Researcher: The target is a c-type cytochrome from Flavobacterium sp., or possibly one domain of it: MKIIIAITFTILLISCKKETIKPQNSVPEIASFERGETLFQENNCVACHQPNNKVVGPSIEQMATIYKKENASLVNFLKAEAEPIVDPTQYETMKINLEITKVMSNVELKSLEIYILSFAK

The starting binder is a nanobody: EVQLVESGGGLVQAGGSLRLSCAASGFTISNDYLYWYRQAPGKEREWVAAIFPGGGTFYADSVKGRFTISRDNSKNTVYLQMNSLKPEDTAVYYCNVLRQIGRGKYEDYWGQGTQVTVSS

This is the structural model for those sequences.
């Protein structure tokens, strides 16, 4: 009756397991625009990165344009392995959000990169 | 046709409070990302607060602990409660909605703004 268990309210166990268990083998091995689009939306990235407006973070277009211009790796940044190049003054505030992306697989991060870079002019 | 109309601005002394409202028409806000921005004279418009479709809220560092964004889906309205106001909060405040209009495609909509003036 109350699926509550499984979902939102058996929460401490399920939430922790979801965050710590990420079976790479059950996830498609091919990076794609469509997967990046889904990841961006499902993780609510658009809440802080609108396509054309800065929010707490830079716009998607600004990120894409700067990363293409500088020939830099979004994948490395999303792994917390590179310095911020778009809005360094907000990095200390925003870097907590890298806790979400740094545990993603390389395929997932490449998918996000493909999606984000598609907004470049 | 999407419209956003802000209200509730005015003149208030430092330390005071105001509640801004943004009434939406032409769509239902329950599934959209809703934002408040502000623009002081001679400055770029800056983000203030956001509320997600699922209810999560986020704030700029300059307003954390003083401002609260909320929404009432039955009134199709988003609110900004502003407490402990400071002169540096003086600005035109804008309501902004981000809607998904297709796969990977978004449109943002803006209200016309409401003036908030905080005197010392």
């Amino acid at each position: 009756m109350k699926i509550i268990i499984a979902i939102t309210f058996t929460i401490l166990l399920i939430s922790c397991k979801k965050e710590t268990i990420k079976p790479q083998n059950s996830v498609p091995e091919i990076a794609s625009f469509e997967r990046g689009e889904t990841l961006f939306q499902e993780n609510n990235c658009v809440a802080c990165h609108q396509p054309n407006n800065k929010v707490v973070g830079p716009s998607i277009e600004q990120m894409a344009t700067i990363y293409k211009k500088e020939n830099a790796s979004l994948v490395n940044f999303l792994k917390a392995e590179a310095e911020p190049i778009v809005d360094p003054t907000q990095y200390e505030t925003m870097k907590i959000n890298l806790e979400i992306t740094k545990v993603m697989s390389n395929v997932e991060l490449k998918s996000l990169e493909i999606y984000i870079l598609s907004f470049a002019k | 046709e999407v419209q956003l109309v802000e209200s509730g601005g005015g003149l208030v002394q430092a330390g005071g409070s105001l509640r801004l409202s943004c009434a939406a028409s032409g769509f239902t806000i329950s599934n959209d990302y809703l934002y408040w921005y502000r623009q002081a004279p001679g400055k770029e418009r800056e983000w203030v607060a956001a509320i997600f479709p699922g209810g999560g809220t986020f704030y700029a560092d300059s307003v954390k602990g003083r401002f609260t964004i909320s929404r009432d889906n039955s009134k199709n309205t988003v609110y900004l409660q502003m407490n402990s106001l400071k002169p540096e909060d003086t600005a035109v405040y804008y309501c902004n909605v981000l809607r998904q209009i297709g796969r990977g495609k978004y449109e943002d909509y803006w209200g016309q703004g409401t003036q908030v003036t905080v005197s010392s």

How does it sit?

Modeller: All structures here, and all verdicts on binding, are computed rather than measured. Numbering runs sequentially along each chain, without an antibody scheme.

The binder's Tyr33, Tyr35 and Phe52 gather around the target's Asn44, Val46 and Ala47. Framework Tyr37 hydrogen-bonds to the backbone of target Lys54, and Trp47 rests on target Val55 and Val56. In CDR3, Leu98 and Tyr106 cover target Val46 and Pro51, while Asn96, Gln100 and Asp108 hydrogen-bond to target Gln50, Gln41 and Asn53, respectively. Binder Arg103 forms a salt bridge with target Glu37.

Researcher: The first trial swaps Phe58 to Asn in CDR2. Would you predict a stronger or weaker binder?

Modeller: Stronger. Phe58 has no steady target contact, whereas Asn brushes the target's Cys48 and Val56. Elsewhere, binder Tyr33, Gln100 and Arg103 gain packing, while Tyr35 loses some and Gly104 loses a backbone hydrogen bond. A small polar residue may suit this edge better than an idle ring, though the contacts give no clear cause. This becomes the baseline, the best design so far, on which further swaps are made.

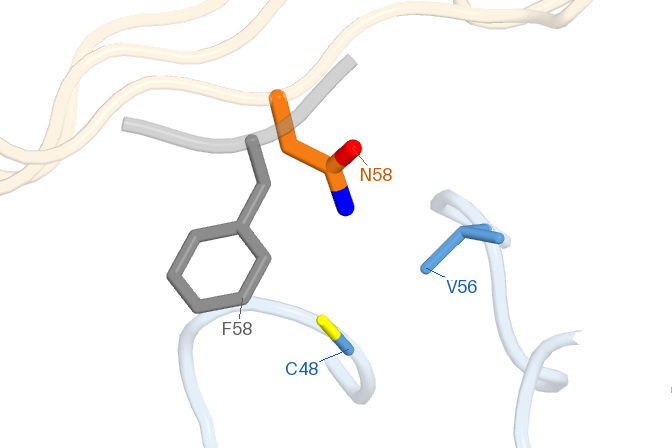
Phe58 to Asn beside target Cys48 and Val56, with the old side chain gray, the new one orange and target residues blue. In every panel, a dashed line is a polar contact in that particular model; the text goes by what most predictions agree on, which may be fewer bonds.

Researcher: Do Tyr33 to Trp, Leu98 to Phe, Gly102 to Arg and Asp108 to Leu together sacrifice binding strength?

Modeller: Yes, heavily, by prediction. No reliable binding arrangement emerges. The swaps remove the groups that hydrogen-bond to target Asn44 and Asn53, enlarge the residue against target Pro51, and add a long side chain near target Gln41. Crowding and lost polar contacts are plausible, but no single swap can be blamed.

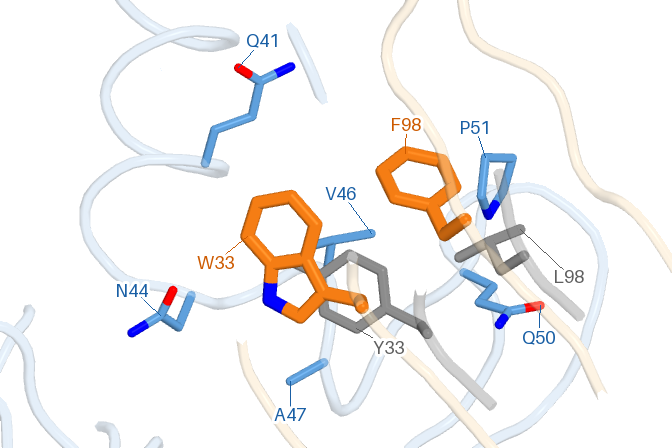
Tyr33 to Trp and Leu98 to Phe, with target Asn44, Val46, Ala47, Gln50 and Pro51.

Researcher: How does Leu98 to Tyr alone change predicted affinity?

Modeller: It probably lowers it sharply. The baseline's leucine nestles against target Val46, Gln50 and Pro51, while the tyrosine variant cannot be placed with confidence. I infer that a rigid ring fits this spot poorly.

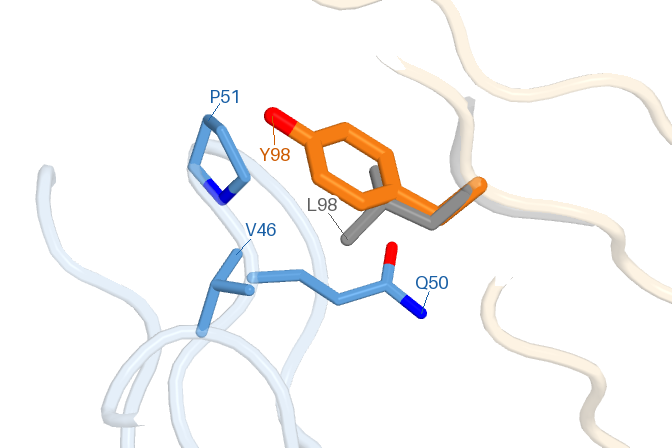
Leu98 to Tyr, laid onto the baseline pose, with target Val46, Gln50 and Pro51.

Researcher: Is Asn96 to Asp in CDR3 bad news for binding?

Modeller: Yes, predicted binding suffers badly. Asn96 hydrogen-bonds to target Gln50, and with Asp the docking becomes uncertain. Aspartate is similar in size but charged and unable to donate a hydrogen bond, so the site may need a neutral amide.

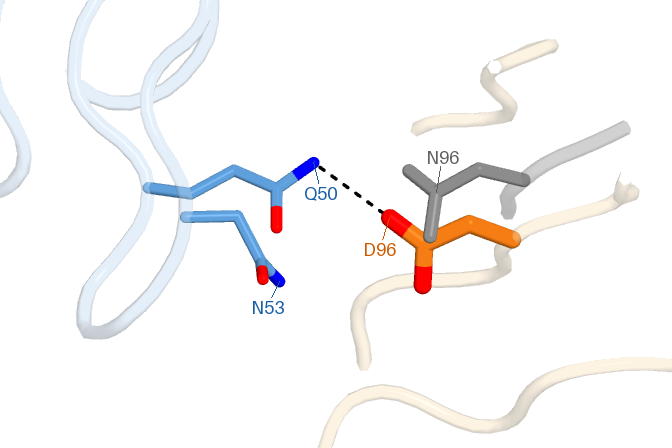
Asn96 to Asp, with target Gln50 and Asn53.

Researcher: With Asp108 to Gln, would you expect a stronger or weaker binder?

Modeller: Much weaker. The baseline's aspartate hydrogen-bonds to target Asn53, and the variant has no dependable pose. Glutamine can also form hydrogen bonds, so its extra length or missing charge may be the trouble.

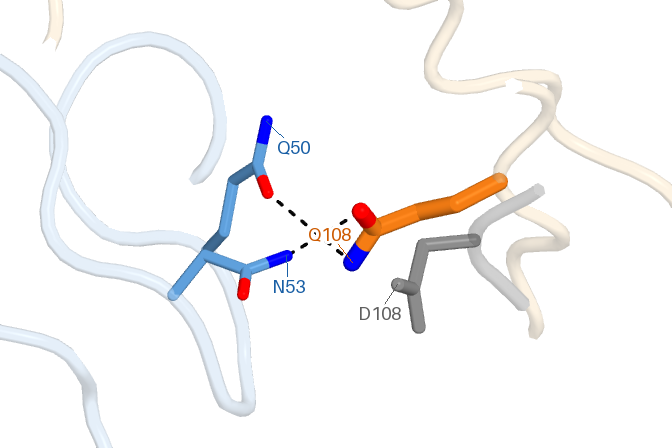
Asp108 to Gln, with target Gln50 and Asn53.

Researcher: Does Leu98 to Ile sacrifice binding strength?

Modeller: Yes, a large loss is predicted, and the binder's position becomes unclear. Isoleucine matches leucine in size and is similarly hydrophobic, but branches closer to the backbone. That suggests the fit against target Val46, Gln50 and Pro51 depends on shape.

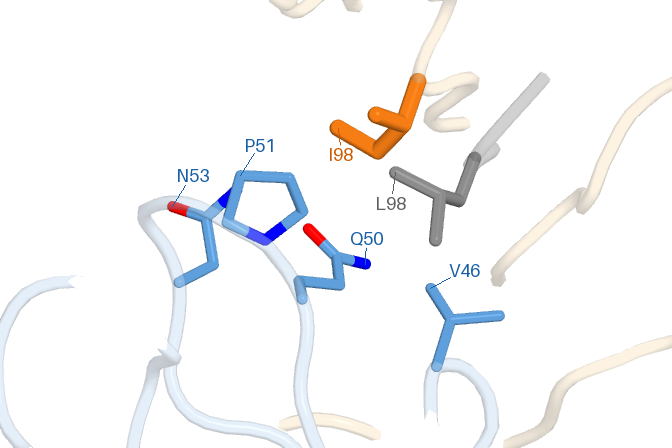
Leu98 to Ile, with target Val46, Gln50, Pro51 and Asn53.

Researcher: What does Asp108 to Ser do to affinity?

Modeller: It probably cuts it steeply, with no convincing complex in the prediction. Serine may be too short to reach target Asn53. Since the longer glutamine also fares poorly, aspartate's particular reach, its charge or both seem to matter.

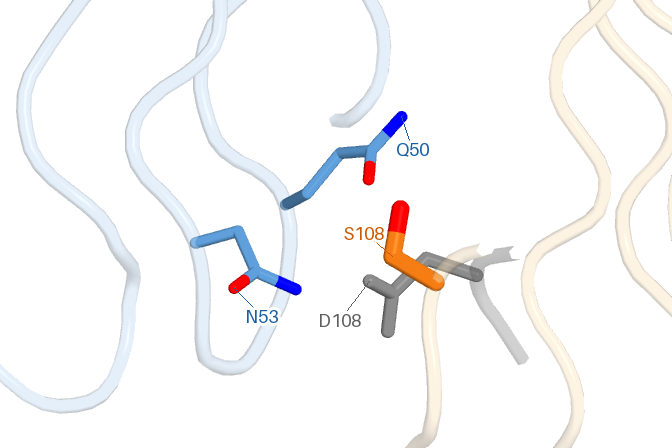
Asp108 to Ser, with target Gln50 and Asn53.

Researcher: Are Tyr33 to Met, Tyr35 to Phe, Leu98 to Glu and Gly102 to Ser, taken together, bad news for binding?

Modeller: Yes, predicted binding is far worse, without a settled pose. The tyrosines give up hydroxyls that bond to target Asn44 and the backbone of target Val46 and Ala47. A charge also replaces leucine beside a largely nonpolar patch, while binder Gly102 only grazes target Gln41 to begin with. Their separate effects are unknown.

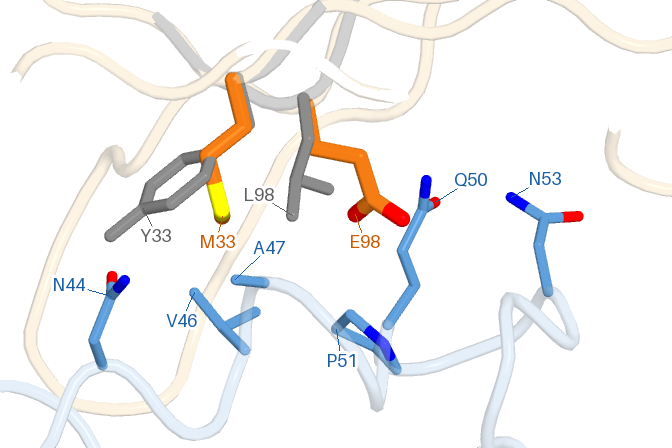
Leu98 to Glu and Tyr33 to Met, laid onto the baseline pose, with target Asn44, Val46, Ala47, Gln50 and Pro51.

Researcher: Take Tyr35 to Asn, Phe52 to Ile, Pro53 to Leu and Gln100 to Lys together. Is the predicted binder stronger or weaker?

Modeller: Stronger, and the pose shifts. Binder Asn35 hydrogen-bonds to target Gln50, replacing the tyrosine's bonds to the target backbone. Ile52 packs against target Val46 as well as Ala47, and Leu53 reaches target Gln41, where proline had no steady contact. Lys100 trades glutamine's hydrogen bond with Gln41 for a salt bridge to target Glu37.

Meanwhile, binder Tyr33 leaves target Asn44 and Ala47 for Gln50 and Pro51, and binder Asn58 gains a hydrogen bond to the backbone of target Ala47. Nonpolar packing and charge pairing may both help, but the credit belongs to the set. All four swaps enter the baseline.

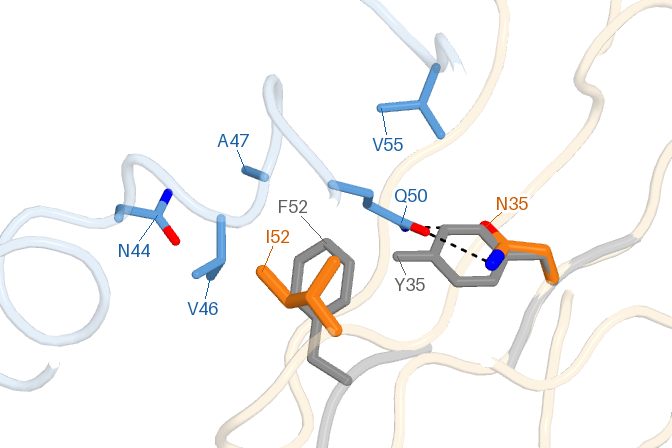
Tyr35 to Asn and Phe52 to Ile, with the old binder laid onto the new pose, beside target Val46, Ala47, Gln50 and Val55.

Researcher: On this baseline, does Leu98 to Tyr sacrifice binding strength?

Modeller: Yes, the predicted loss is again large. Leucine now lies against target Pro51 and Asn52, yet tyrosine still yields no trustworthy arrangement. The shift apparently makes the site no more welcoming to a ring.

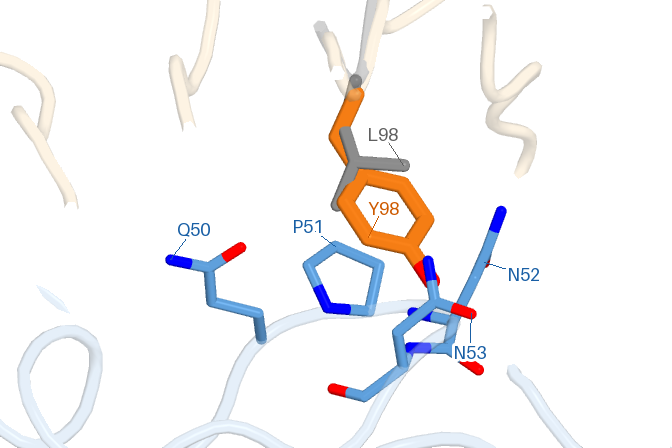
Leu98 to Tyr, laid onto the baseline pose, with target Gln50, Pro51, Asn52 and Asn53.

Researcher: How does Asp108 to Gln affect predicted affinity here?

Modeller: It probably lowers it greatly. Aspartate's hydrogen bond to target Asn53 persists in the shifted baseline, whereas the glutamine variant's placement is unresolved. The short, charged side chain still seems the better match.

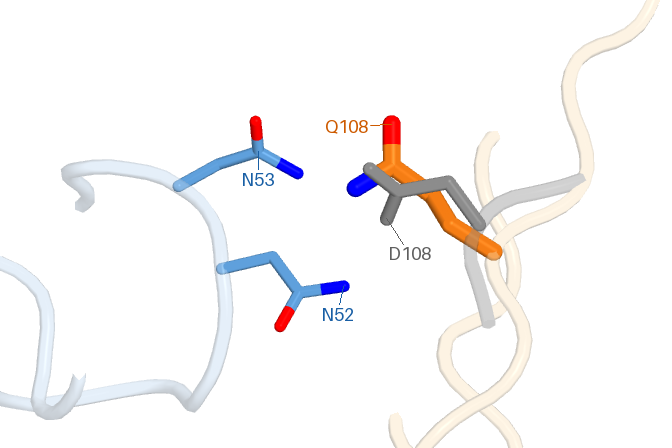
Asp108 to Gln, laid onto the baseline pose, with target Asn52 and Asn53.

Researcher: Is combining Ile52 to Arg, Leu98 to Ile, Lys100 to Arg and Glu107 to Leu bad news for binding?

Modeller: Yes, predicted binding falls a long way, and no firm pose appears. Arg52 puts a charge where isoleucine meets target Val46 and Ala47. Arg100 could in principle still pair with target Glu37, and binder Glu107 only skims target Asn52. Ile98 is a suspect, given its earlier result alone, but this trial cannot isolate it.

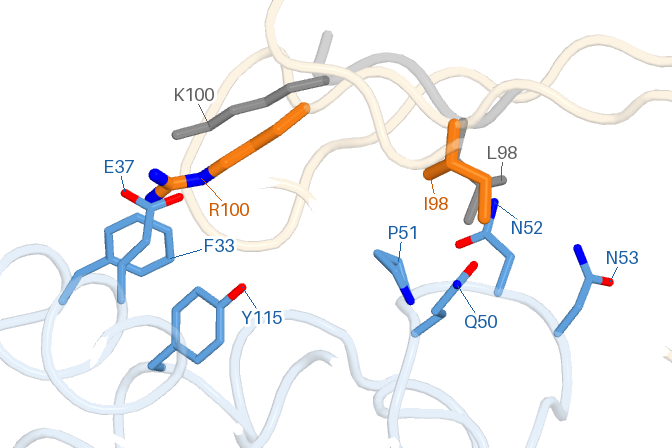
Leu98 to Ile and Lys100 to Arg, laid onto the baseline pose, with target Phe33, Glu37, Pro51 and Asn52.

Researcher: Would Gly56 to Leu in CDR2 make a stronger or weaker binder?

Modeller: Stronger, the prediction says. Glycine has no lasting contact, while leucine lightly touches target Asn44 and Val46. It may extend the nonpolar cover that binder Ile52 and Leu53 give Val46, although so light a touch is only a partial explanation. Leu56 joins the baseline.

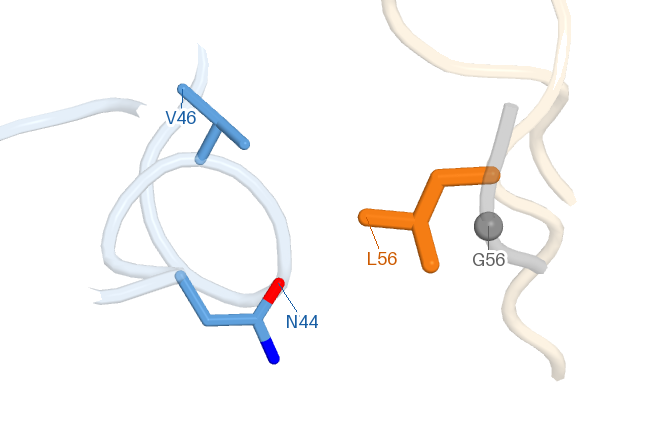
Gly56 to Leu, with target Asn44 and Val46.

Researcher: Do Ala50 to Lys, Leu53 to Tyr, Lys100 to Tyr and Gly104 to His jointly sacrifice binding strength?

Modeller: Yes, severely in the prediction, which offers no credible docking. Tyr100 cannot keep the salt bridge to target Glu37, and Tyr53 replaces a leucine fitted against target Gln41 and Val46. Binder Ala50 lies near target Gln50, and Gly104 near target Phe33, Ser118 and Phe119, so larger residues might crowd both spots. Any of these could contribute.

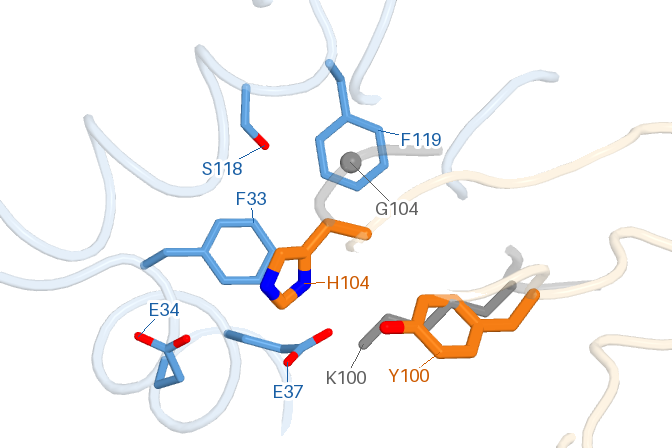
Gly104 to His and Lys100 to Tyr, laid onto the baseline pose, with target Phe33, Glu37, Ser118 and Phe119.

Researcher: With Leu56 in place, how does Asp108 to Gln change affinity?

Modeller: It probably lowers it, though this time the predicted complex holds together. Gln108 keeps the hydrogen bond to target Asn53, and binder Asn96 and Leu98 also gain contact with that residue. However, binder Tyr106 loses its backbone hydrogen bond to target Asn52. Reaching Asn53 is apparently not enough, and aspartate may also hold the neighboring CDR3 backbone in position.

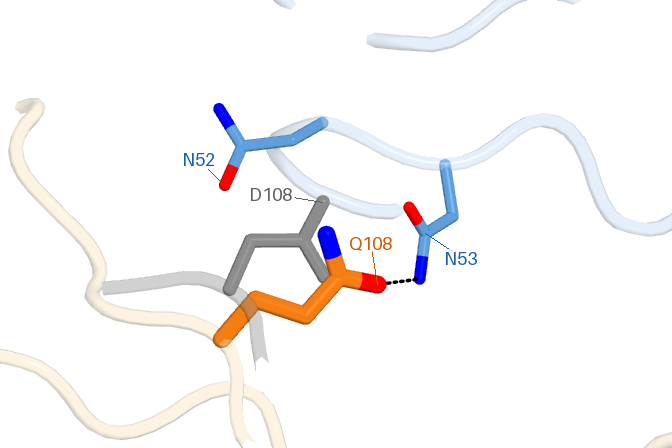
Asp108 to Gln, with target Asn52 and Asn53.

Researcher: Is Leu98 to Arg bad news for binding?

Modeller: Yes, predicted binding suffers greatly, leaving the pose in doubt. A long, charged side chain replaces leucine against target Pro51 and Asn52. Like tyrosine and isoleucine, it presumably cannot reproduce leucine's fit.

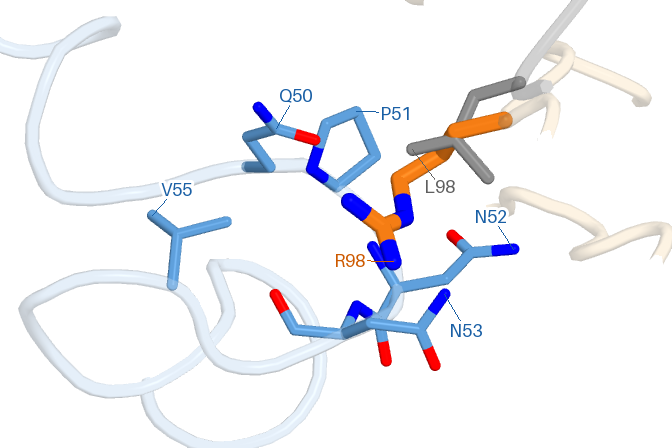
Leu98 to Arg, laid onto the baseline pose, with target Gln50, Pro51, Asn52, Asn53 and Val55.

Researcher: Which design comes out best overall?

Modeller: The one carrying Tyr35 to Asn, Phe52 to Ile, Pro53 to Leu, Gly56 to Leu, Phe58 to Asn and Gln100 to Lys. It is predicted to bind far better than the start, with a confidently modelled interface.

Its sequence is: EVQLVESGGGLVQAGGSLRLSCAASGFTISNDYLNWYRQAPGKEREWVAAIILGGLTNYADSVKGRFTISRDNSKNTVYLQMNSLKPEDTAVYYCNVLRKIGRGKYEDYWGQGTQVTVSS

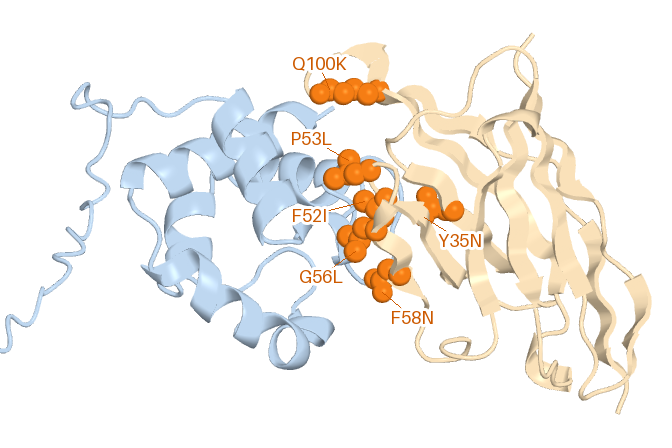
The whole final complex, with the target pale blue, the binder pale orange and side chains that differ from the start as orange spheres.

Researcher: So what does this target want from a binder?

Modeller: Along the target's loop from Gln50 to Val56, the predictions favor close matches in shape and polarity: binder Leu98 against Pro51 and Asn52, Asp108 bonded to Asn53, and neutral asparagines at binder positions 35 and 96. The binder's aromatic Tyr33, Tyr37, Trp47 and Tyr106 line the same loop.

Around target Val46 and Ala47, they favor aliphatic residues at binder positions 52, 53 and 56, with Asn58 bonding to the target backbone. The target's helical Glu37 and Glu34 are met by the positive charges of binder Lys100 and Arg103. Support for Asn35, Ile52, Leu53 and Lys100 applies to them as a group.

The predictions argue against a negative charge at binder position 96 and against replacing Leu98 or Asp108, even with residues that look chemically similar.